Fitting a small binder to the outer membrane lipoprotein Blc

The site on Blc, an outer membrane lipoprotein from Alphaproteobacteria, posed a problem of mixed chemistry. Its loops presented aromatic rings close to charged side chains and backbone polar groups. A binder had to cover the greasy surfaces without leaving the polar groups stripped of water and short of partners. Everything said here about structures and binding came from computational prediction, not measurement.

The target sequence was: MGLTNACNVDDEKEIAEMNLKRTIGLFAALVLLSACAGKSIDAIPVSDFNSQRYLGKWYEIARLDHSFERGLSNVTASYAKRSDGQIKVVNRGFDDEADRFKQATGRAKFADDPSSGKLRVSFFGPFFGDYIIFGLSDDYRHAYVSGGNDKYLWLLSRSRSVPPSVRRDFIKRANALGYDTGALIWVDQSRTE

The starting design, an 80-residue minibinder, was: DDDDDDELIELIKKIIMILKILKFLEENPHKYSPQTLEAFADIIAEAAQDPKTTAAEFKEFLRRLKKYSGNYDLYDDDDQ

Modelled complex:
């Protein structure tokens, strides 16, 4: 265990200390990543889902704060059919700090059954995250979306606002799933551009 | 059992890839914005907890990180 080389003691000690600090830092980062992951949420996807009717532009009315949308207002999500059968996703939002709109392009695919409101979405890299539509009005104007854990929740609408009854229903159903709806950000949708 | 050994090997490969990703990010602290780094950490944490993710996917993620310029955020600029 205590391997020492008298010819290079200072160099070996400095290298060993650097390796130990790196190992401790990497281990601590792994522990922190485990602590940062959200707790599972079992949202039940809507049945008889018609993805064609879901396409187009949606305004984000509310969200739980998370790293991908932190500091964004006037957020929209647009969905369009791709030739390969997947869905092109364009998320757009105004970055108050940068004083400009930003956009991210991703893709969505059905998790399994295309008539189920359970999809998987990716914006960067090979990983997909859950996109579970657990509420959807009959006219496809209001959608409640879960990201599969307690960090990701959205209220989407075809209009920049929702009726008070939709807001109350969303809060009630999100609370029943275990979301902290007191932490919701009600998104400013007042910009026209 | 061969199935148990394969699962253990895949887990070890995943951990190795995750450690390589974290090392790359630590060694390149100014390559990405703080917001981008936070998003990457969230992506890694969520992928690591998903039992269906593979070491190959983490390897591909690292490849994309190395290719991704330090001058870009995750979002494209679209208003000017």

In the starting model, the binder's second and third helices lay against the target's Phe124, Pro126 and Phe127. The second helix also met the target's Ser67, Phe68 and Arg70, while the binder's tail ran alongside target residues 102 to 104. Each candidate carried one replacement in the binder and was compared with the parent sequence, meaning the best design up to that point.

The predicted affinity of p.Phe61Trp came out far behind that of the parent sequence. In the binder's third helix, Phe61 had rested against the target's Phe124, Pro126 and Phe127. Tryptophan lost Phe124 and the pose shifted, separating binder Thr53 from target Phe127, although binder Tyr72 now reached Phe124. The larger ring system probably fitted this space poorly.

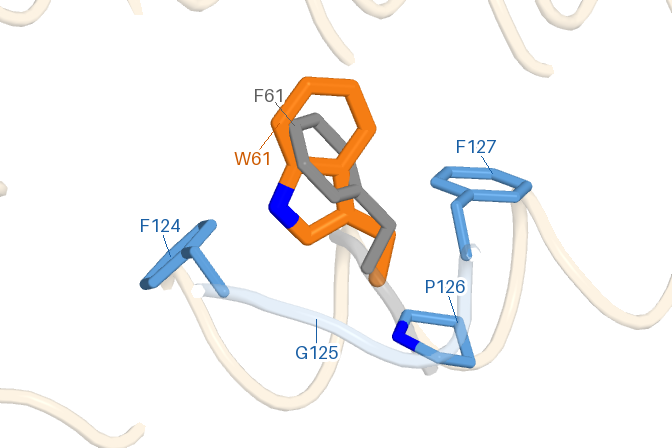
The p.Phe61Trp replacement beside target Phe124, Gly125, Pro126 and Phe127, with the old side chain gray, the new one orange and target residues blue. Throughout, dashed lines are the polar contacts of just the one model drawn; the discussion ignores those that don't recur across predictions.

The binder with p.Asp77Asn was expected to bind about as avidly as the parent sequence. This tail aspartate had no lasting contact with the target, and asparagine only grazed the target's Gln103, Ala104, Thr105 and Phe123. The charge seemed to matter little, and the replacement was not kept.

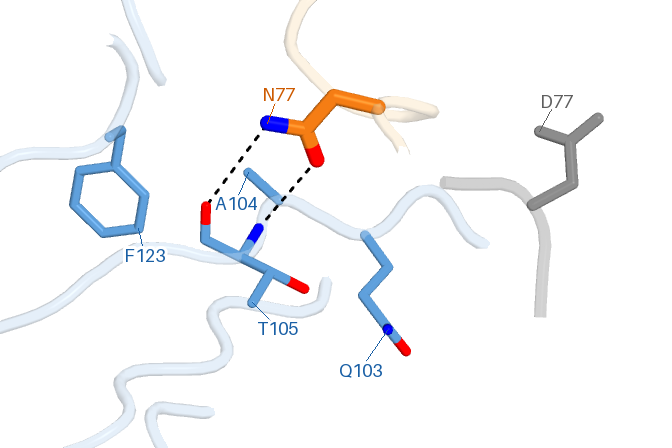
The p.Asp77Asn replacement near target Gln103, Ala104, Thr105 and Phe123, with the old binder overlaid on the new pose.

Carrying p.Phe58Leu, the binder was impaired in predicted binding. Both side chains reached from the third helix to the target's Phe127, so the contacts alone did not explain the loss. A flat aromatic ring may have matched Phe127 better than a branched aliphatic group.

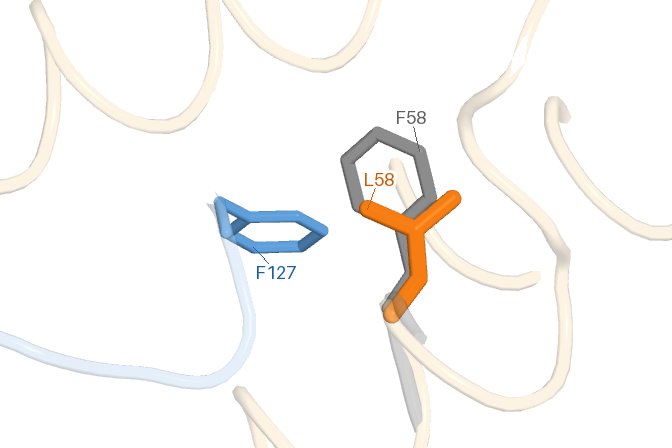
The p.Phe58Leu replacement beside target Phe127.

The p.Glu57Asp candidate was dropped, as it was computed to bind worse. Glutamate in the third helix had lain against the target's Pro126 and Phe127, whereas aspartate met only Phe127. Since the charge was unchanged, the cause may have been aspartate's shorter reach or its lower tendency to form a helix.

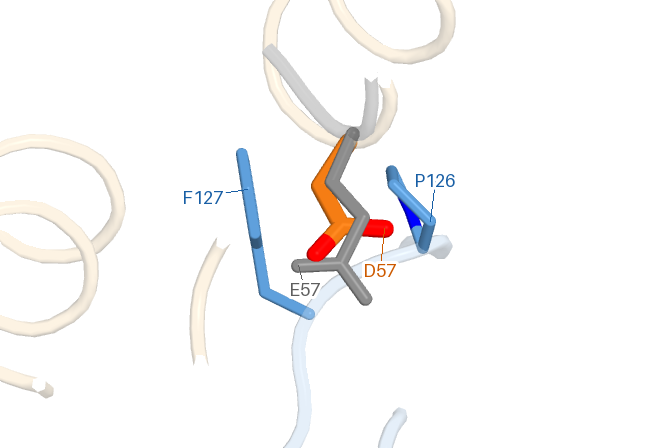
The p.Glu57Asp replacement near target Pro126 and Phe127, with the old binder overlaid on the new pose.

According to the prediction, p.Asp79Gln made the binder no better or worse at holding the target. Neither residue, near the tip of the tail, made steady contact with Blc, and the parent sequence stood.

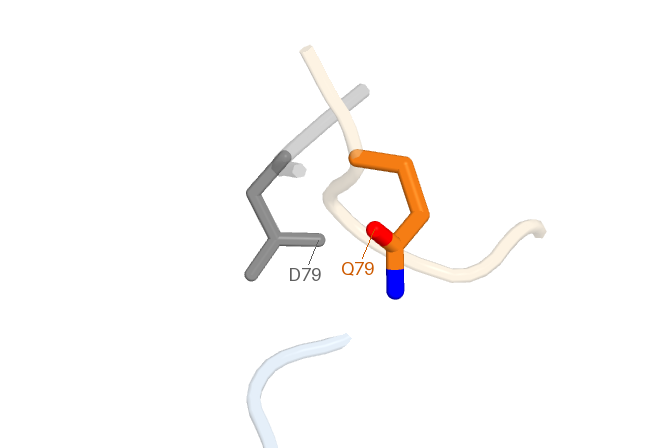
The p.Asp79Gln replacement, with the old binder overlaid on the new pose and no target residue close enough to draw.

The modelled affinity of p.Gln35Arg came out ahead of that of the parent sequence. Glutamine in the second helix had merely brushed the target's Ser67, Phe68, Arg70 and Lys102. Arginine hydrogen-bonded to the backbone of target Arg70 and formed a salt bridge, a pairing of opposite charges, with target Asp95. These gains apparently outweighed the like charge of target Lys102 nearby. Elsewhere, binder Leu19 and Tyr72 met target Leu26 and Phe124 respectively, and binder Glu38 left target Ser67. This candidate became the parent sequence.

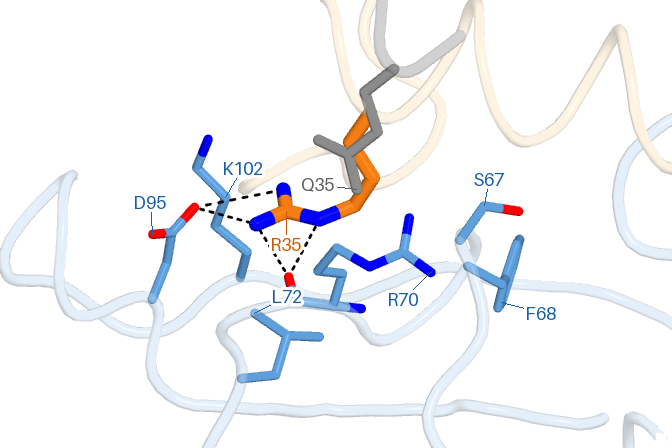
The p.Gln35Arg replacement among target Ser67, Phe68, Arg70, Leu72, Asp95 and Lys102.

The binder with p.Asp42Glu was predicted to bind less avidly than the new parent sequence. In this comparison, Asp42 in the second helix hydrogen-bonded to target Ser67 and paired with target Lys151. Glutamate kept Ser67 and added a hydrogen bond to target Tyr152, but lost the salt bridge. The extra methylene group probably placed the carboxylate less well.

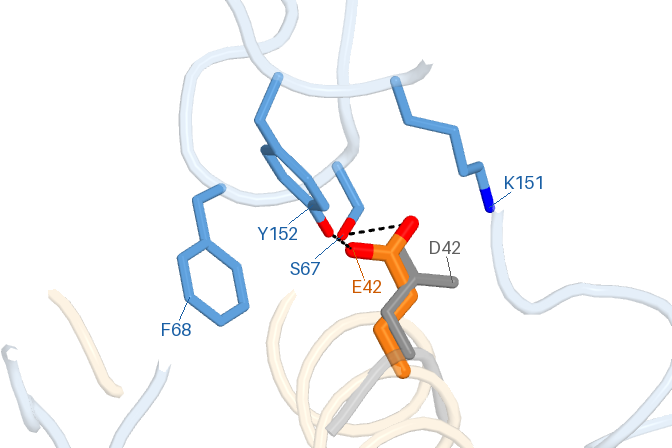
The p.Asp42Glu replacement near target Ser67, Phe68, Lys151 and Tyr152.

With p.Tyr75Trp, the binder was improved in computed binding. The tail tyrosine had nestled among the target's Phe68, Leu72, Lys102, Gln103 and Ala104. Tryptophan kept these neighbors, extended to target Asn91 and Arg92, and hydrogen-bonded to the backbone of Phe68, as tyrosine had in the starting model. Binder Arg35 also settled against target Phe68 and Leu72. The broader indole ring seemed to fill this recess more fully while still offering a hydrogen-bond donor. The parent sequence now carried both Arg35 and Trp75.

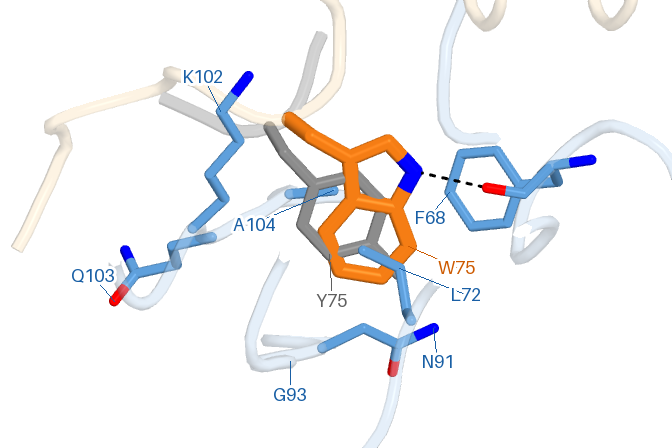
The p.Tyr75Trp replacement among target Phe68, Leu72, Asn91, Gly93, Lys102, Gln103 and Ala104.

The p.Ile18Leu candidate was predicted to bind worse and was set aside. Isoleucine in the first helix had scarcely reached the target's Leu33, while leucine packed against it. The contacts did not account for this result, a reminder that closer contact need not be a gain.

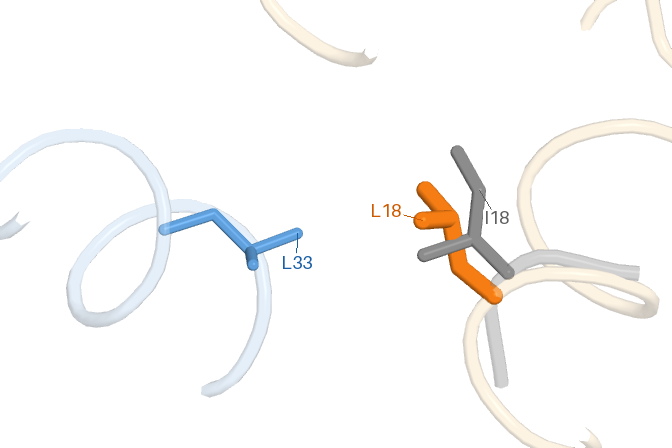
The p.Ile18Leu replacement beside target Leu33.

By the prediction, p.Phe61Leu made the binder worse at holding the target. Leucine still touched the target's Phe124, Pro126 and Phe127, but presumably covered them less fully than a ring did. With both a larger and a smaller residue faring worse, phenylalanine appeared to have the best size and shape of those tried.

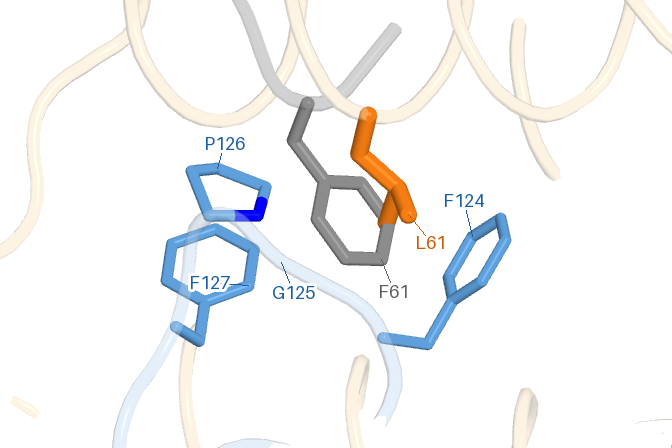
The p.Phe61Leu replacement beside target Phe124, Gly125, Pro126 and Phe127.

The computed affinity of p.Ile16Lys came out about even with that of the parent sequence. Neither side chain at this first-helix position engaged the target, which probably explained why trading a hydrophobic group for a charge mattered so little. It was not carried forward.

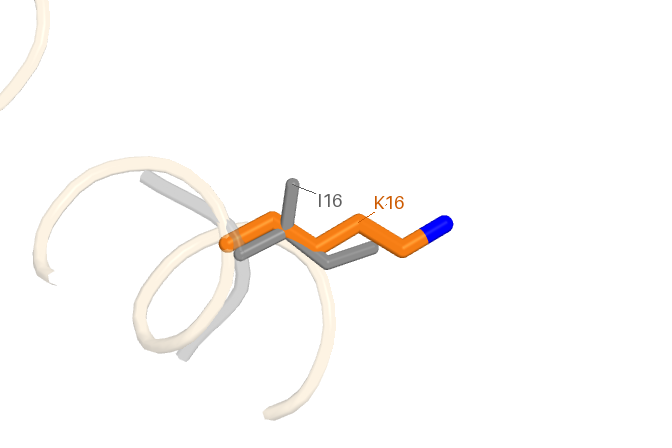
The p.Ile16Lys replacement, with no target residue close enough to draw.

The binder with p.Arg35Tyr was expected to bind far less avidly than the parent sequence. Tyrosine gave up arginine's salt bridge to target Asp95, its hydrogen bond to the target's Arg70 backbone and its packing against target Phe68 and Leu72. It only skimmed target Glu97. Taken with the glutamine result, this suggested that the position needed a long, flexible, positively charged side chain.

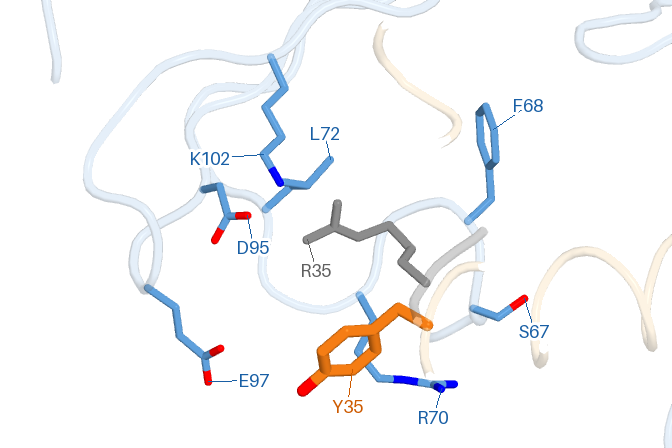
The p.Arg35Tyr replacement near target Ser67, Phe68, Arg70, Leu72, Asp95, Glu97 and Lys102.

Carrying p.Gln49Ala, the binder was essentially unchanged in predicted binding. Glutamine in the second helix had leaned on target Ala37, and alanine met target Ser34 instead. Binder Glu46 meanwhile left target Tyr152 for a hydrogen bond to the backbone of target Gly38. These exchanges may have balanced out, and Gln49 stayed.

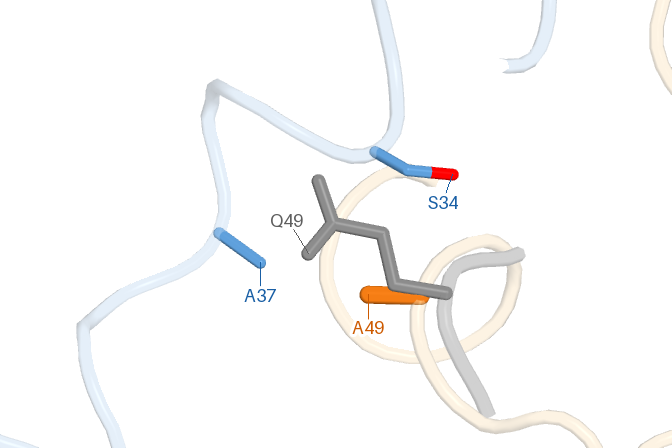
The p.Gln49Ala replacement near target Ser34 and Ala37, with the old binder overlaid on the new pose.

The p.Leu65Trp candidate was dropped for weaker modelled binding. Like leucine, tryptophan in the third helix packed against target Phe124, and it added a hydrogen bond to the backbone of target Gly125. However, binder Phe61 and Arg64 lost Phe124, which met binder Ala39 and Ile43 instead, and binder Glu57 lost target Phe127. The extra bulk seemed to disturb the surrounding fit.

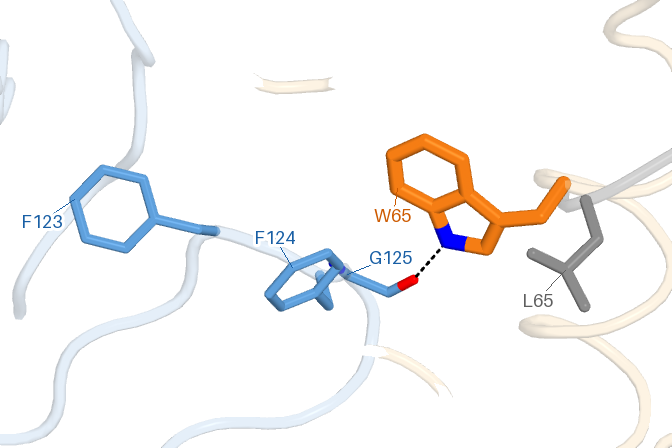
The p.Leu65Trp replacement beside target Phe123, Phe124 and Gly125.

According to the prediction, p.Glu26Gln left the binder no better or worse at holding the target. This first-helix position made no persistent target contact with or without its charge, and the glutamate was retained.

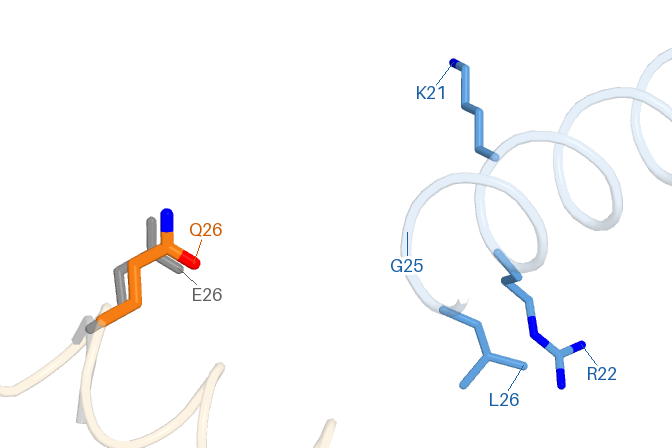
The p.Glu26Gln replacement with target Lys21, Arg22, Gly25 and Leu26.

The predicted affinity of p.Asp42Ile came out far behind that of the parent sequence. Isoleucine could not reproduce aspartate's hydrogen bond to target Ser67 and made only glancing contact with Ser67 and target Tyr152. Binder Glu46 also lost Tyr152, and binder Arg35 lost target Leu72. This polar patch appeared to prefer a short acid, tolerating a longer one poorly and a hydrophobic residue still less.

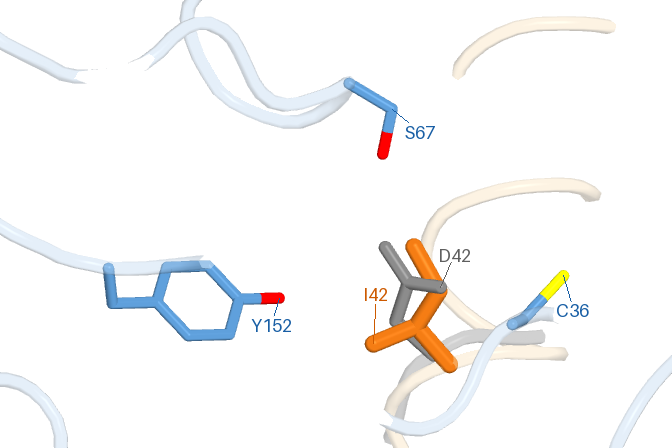
The p.Asp42Ile replacement near target Cys36, Ser67 and Tyr152.

The binder with p.Arg64Phe was computed to bind less avidly than the parent sequence. Both residues lay against the target's Phe124 and Gly125 from the third helix. With phenylalanine, though, binder Leu65 lost Phe124 and binder Glu57 lost target Phe127, while binder Ala39 and Ile43 gained Phe124. As with tryptophan next door, a rigid ring may have unsettled the packing.

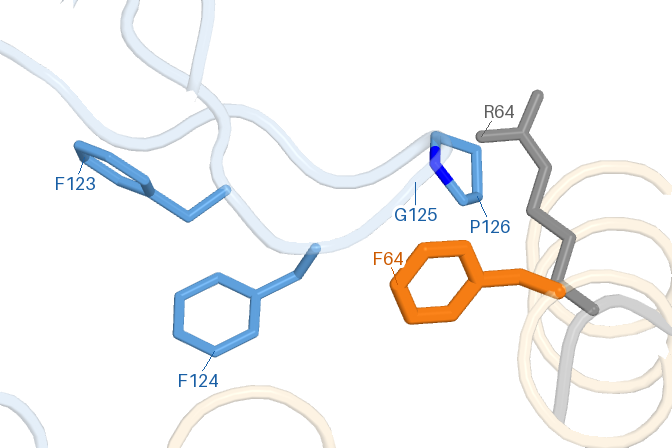
The p.Arg64Phe replacement beside target Phe123, Phe124, Gly125 and Pro126.

Carrying p.Glu57Asp, now alongside Arg35 and Trp75, the binder was again impaired in predicted binding. This time both glutamate and aspartate touched only target Phe127, so the earlier loss of Pro126 could not be the whole explanation. Shorter reach or a less stable helix remained plausible, though the contacts did not settle it.

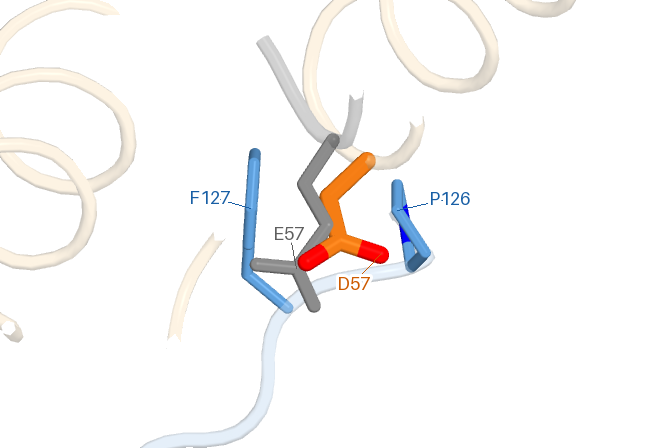
The p.Glu57Asp replacement near target Pro126 and Phe127.

The best design overall combined p.Gln35Arg and p.Tyr75Trp. It was predicted to bind better than the starting design, and its interface was modelled with confidence.

Its sequence was: DDDDDDELIELIKKIIMILKILKFLEENPHKYSPRTLEAFADIIAEAAQDPKTTAAEFKEFLRRLKKYSGNYDLWDDDDQ

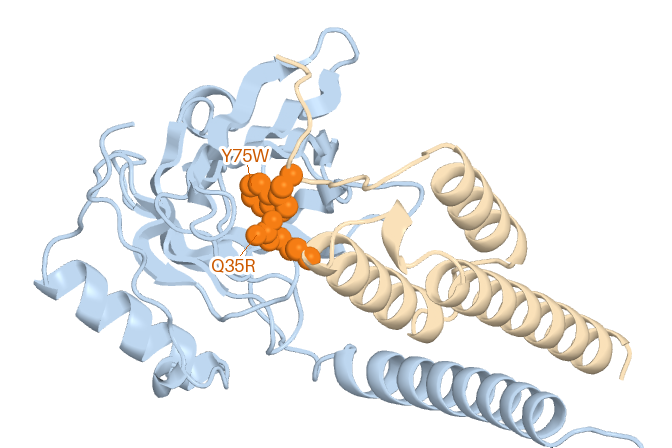
The whole final complex, with the target pale blue, the binder pale orange and the side chains that differ from the start as orange spheres.

Around the target's Phe68, the predictions favored a long cation at binder position 35, reaching target Asp95 and the Arg70 backbone, and a broad aromatic hydrogen-bond donor at binder position 75. Facing target Ser67, they favored a short acid at binder position 42. Against the target's loop from Phe124 to Phe127, they favored phenylalanine at binder positions 58 and 61, supported by Glu57, Arg64 and Leu65.

The changes to avoid, by these predictions, were new or larger rings at binder positions 61, 64 and 65, smaller side chains at 57, 58 and 61, tyrosine at 35, a longer or nonpolar residue at 42, and leucine at 18. The replacements tried at binder positions 16, 26, 49, 77 and 79 made little difference. Overall, the models favored side chains that matched the local shape and polar partners without displacing their neighbors.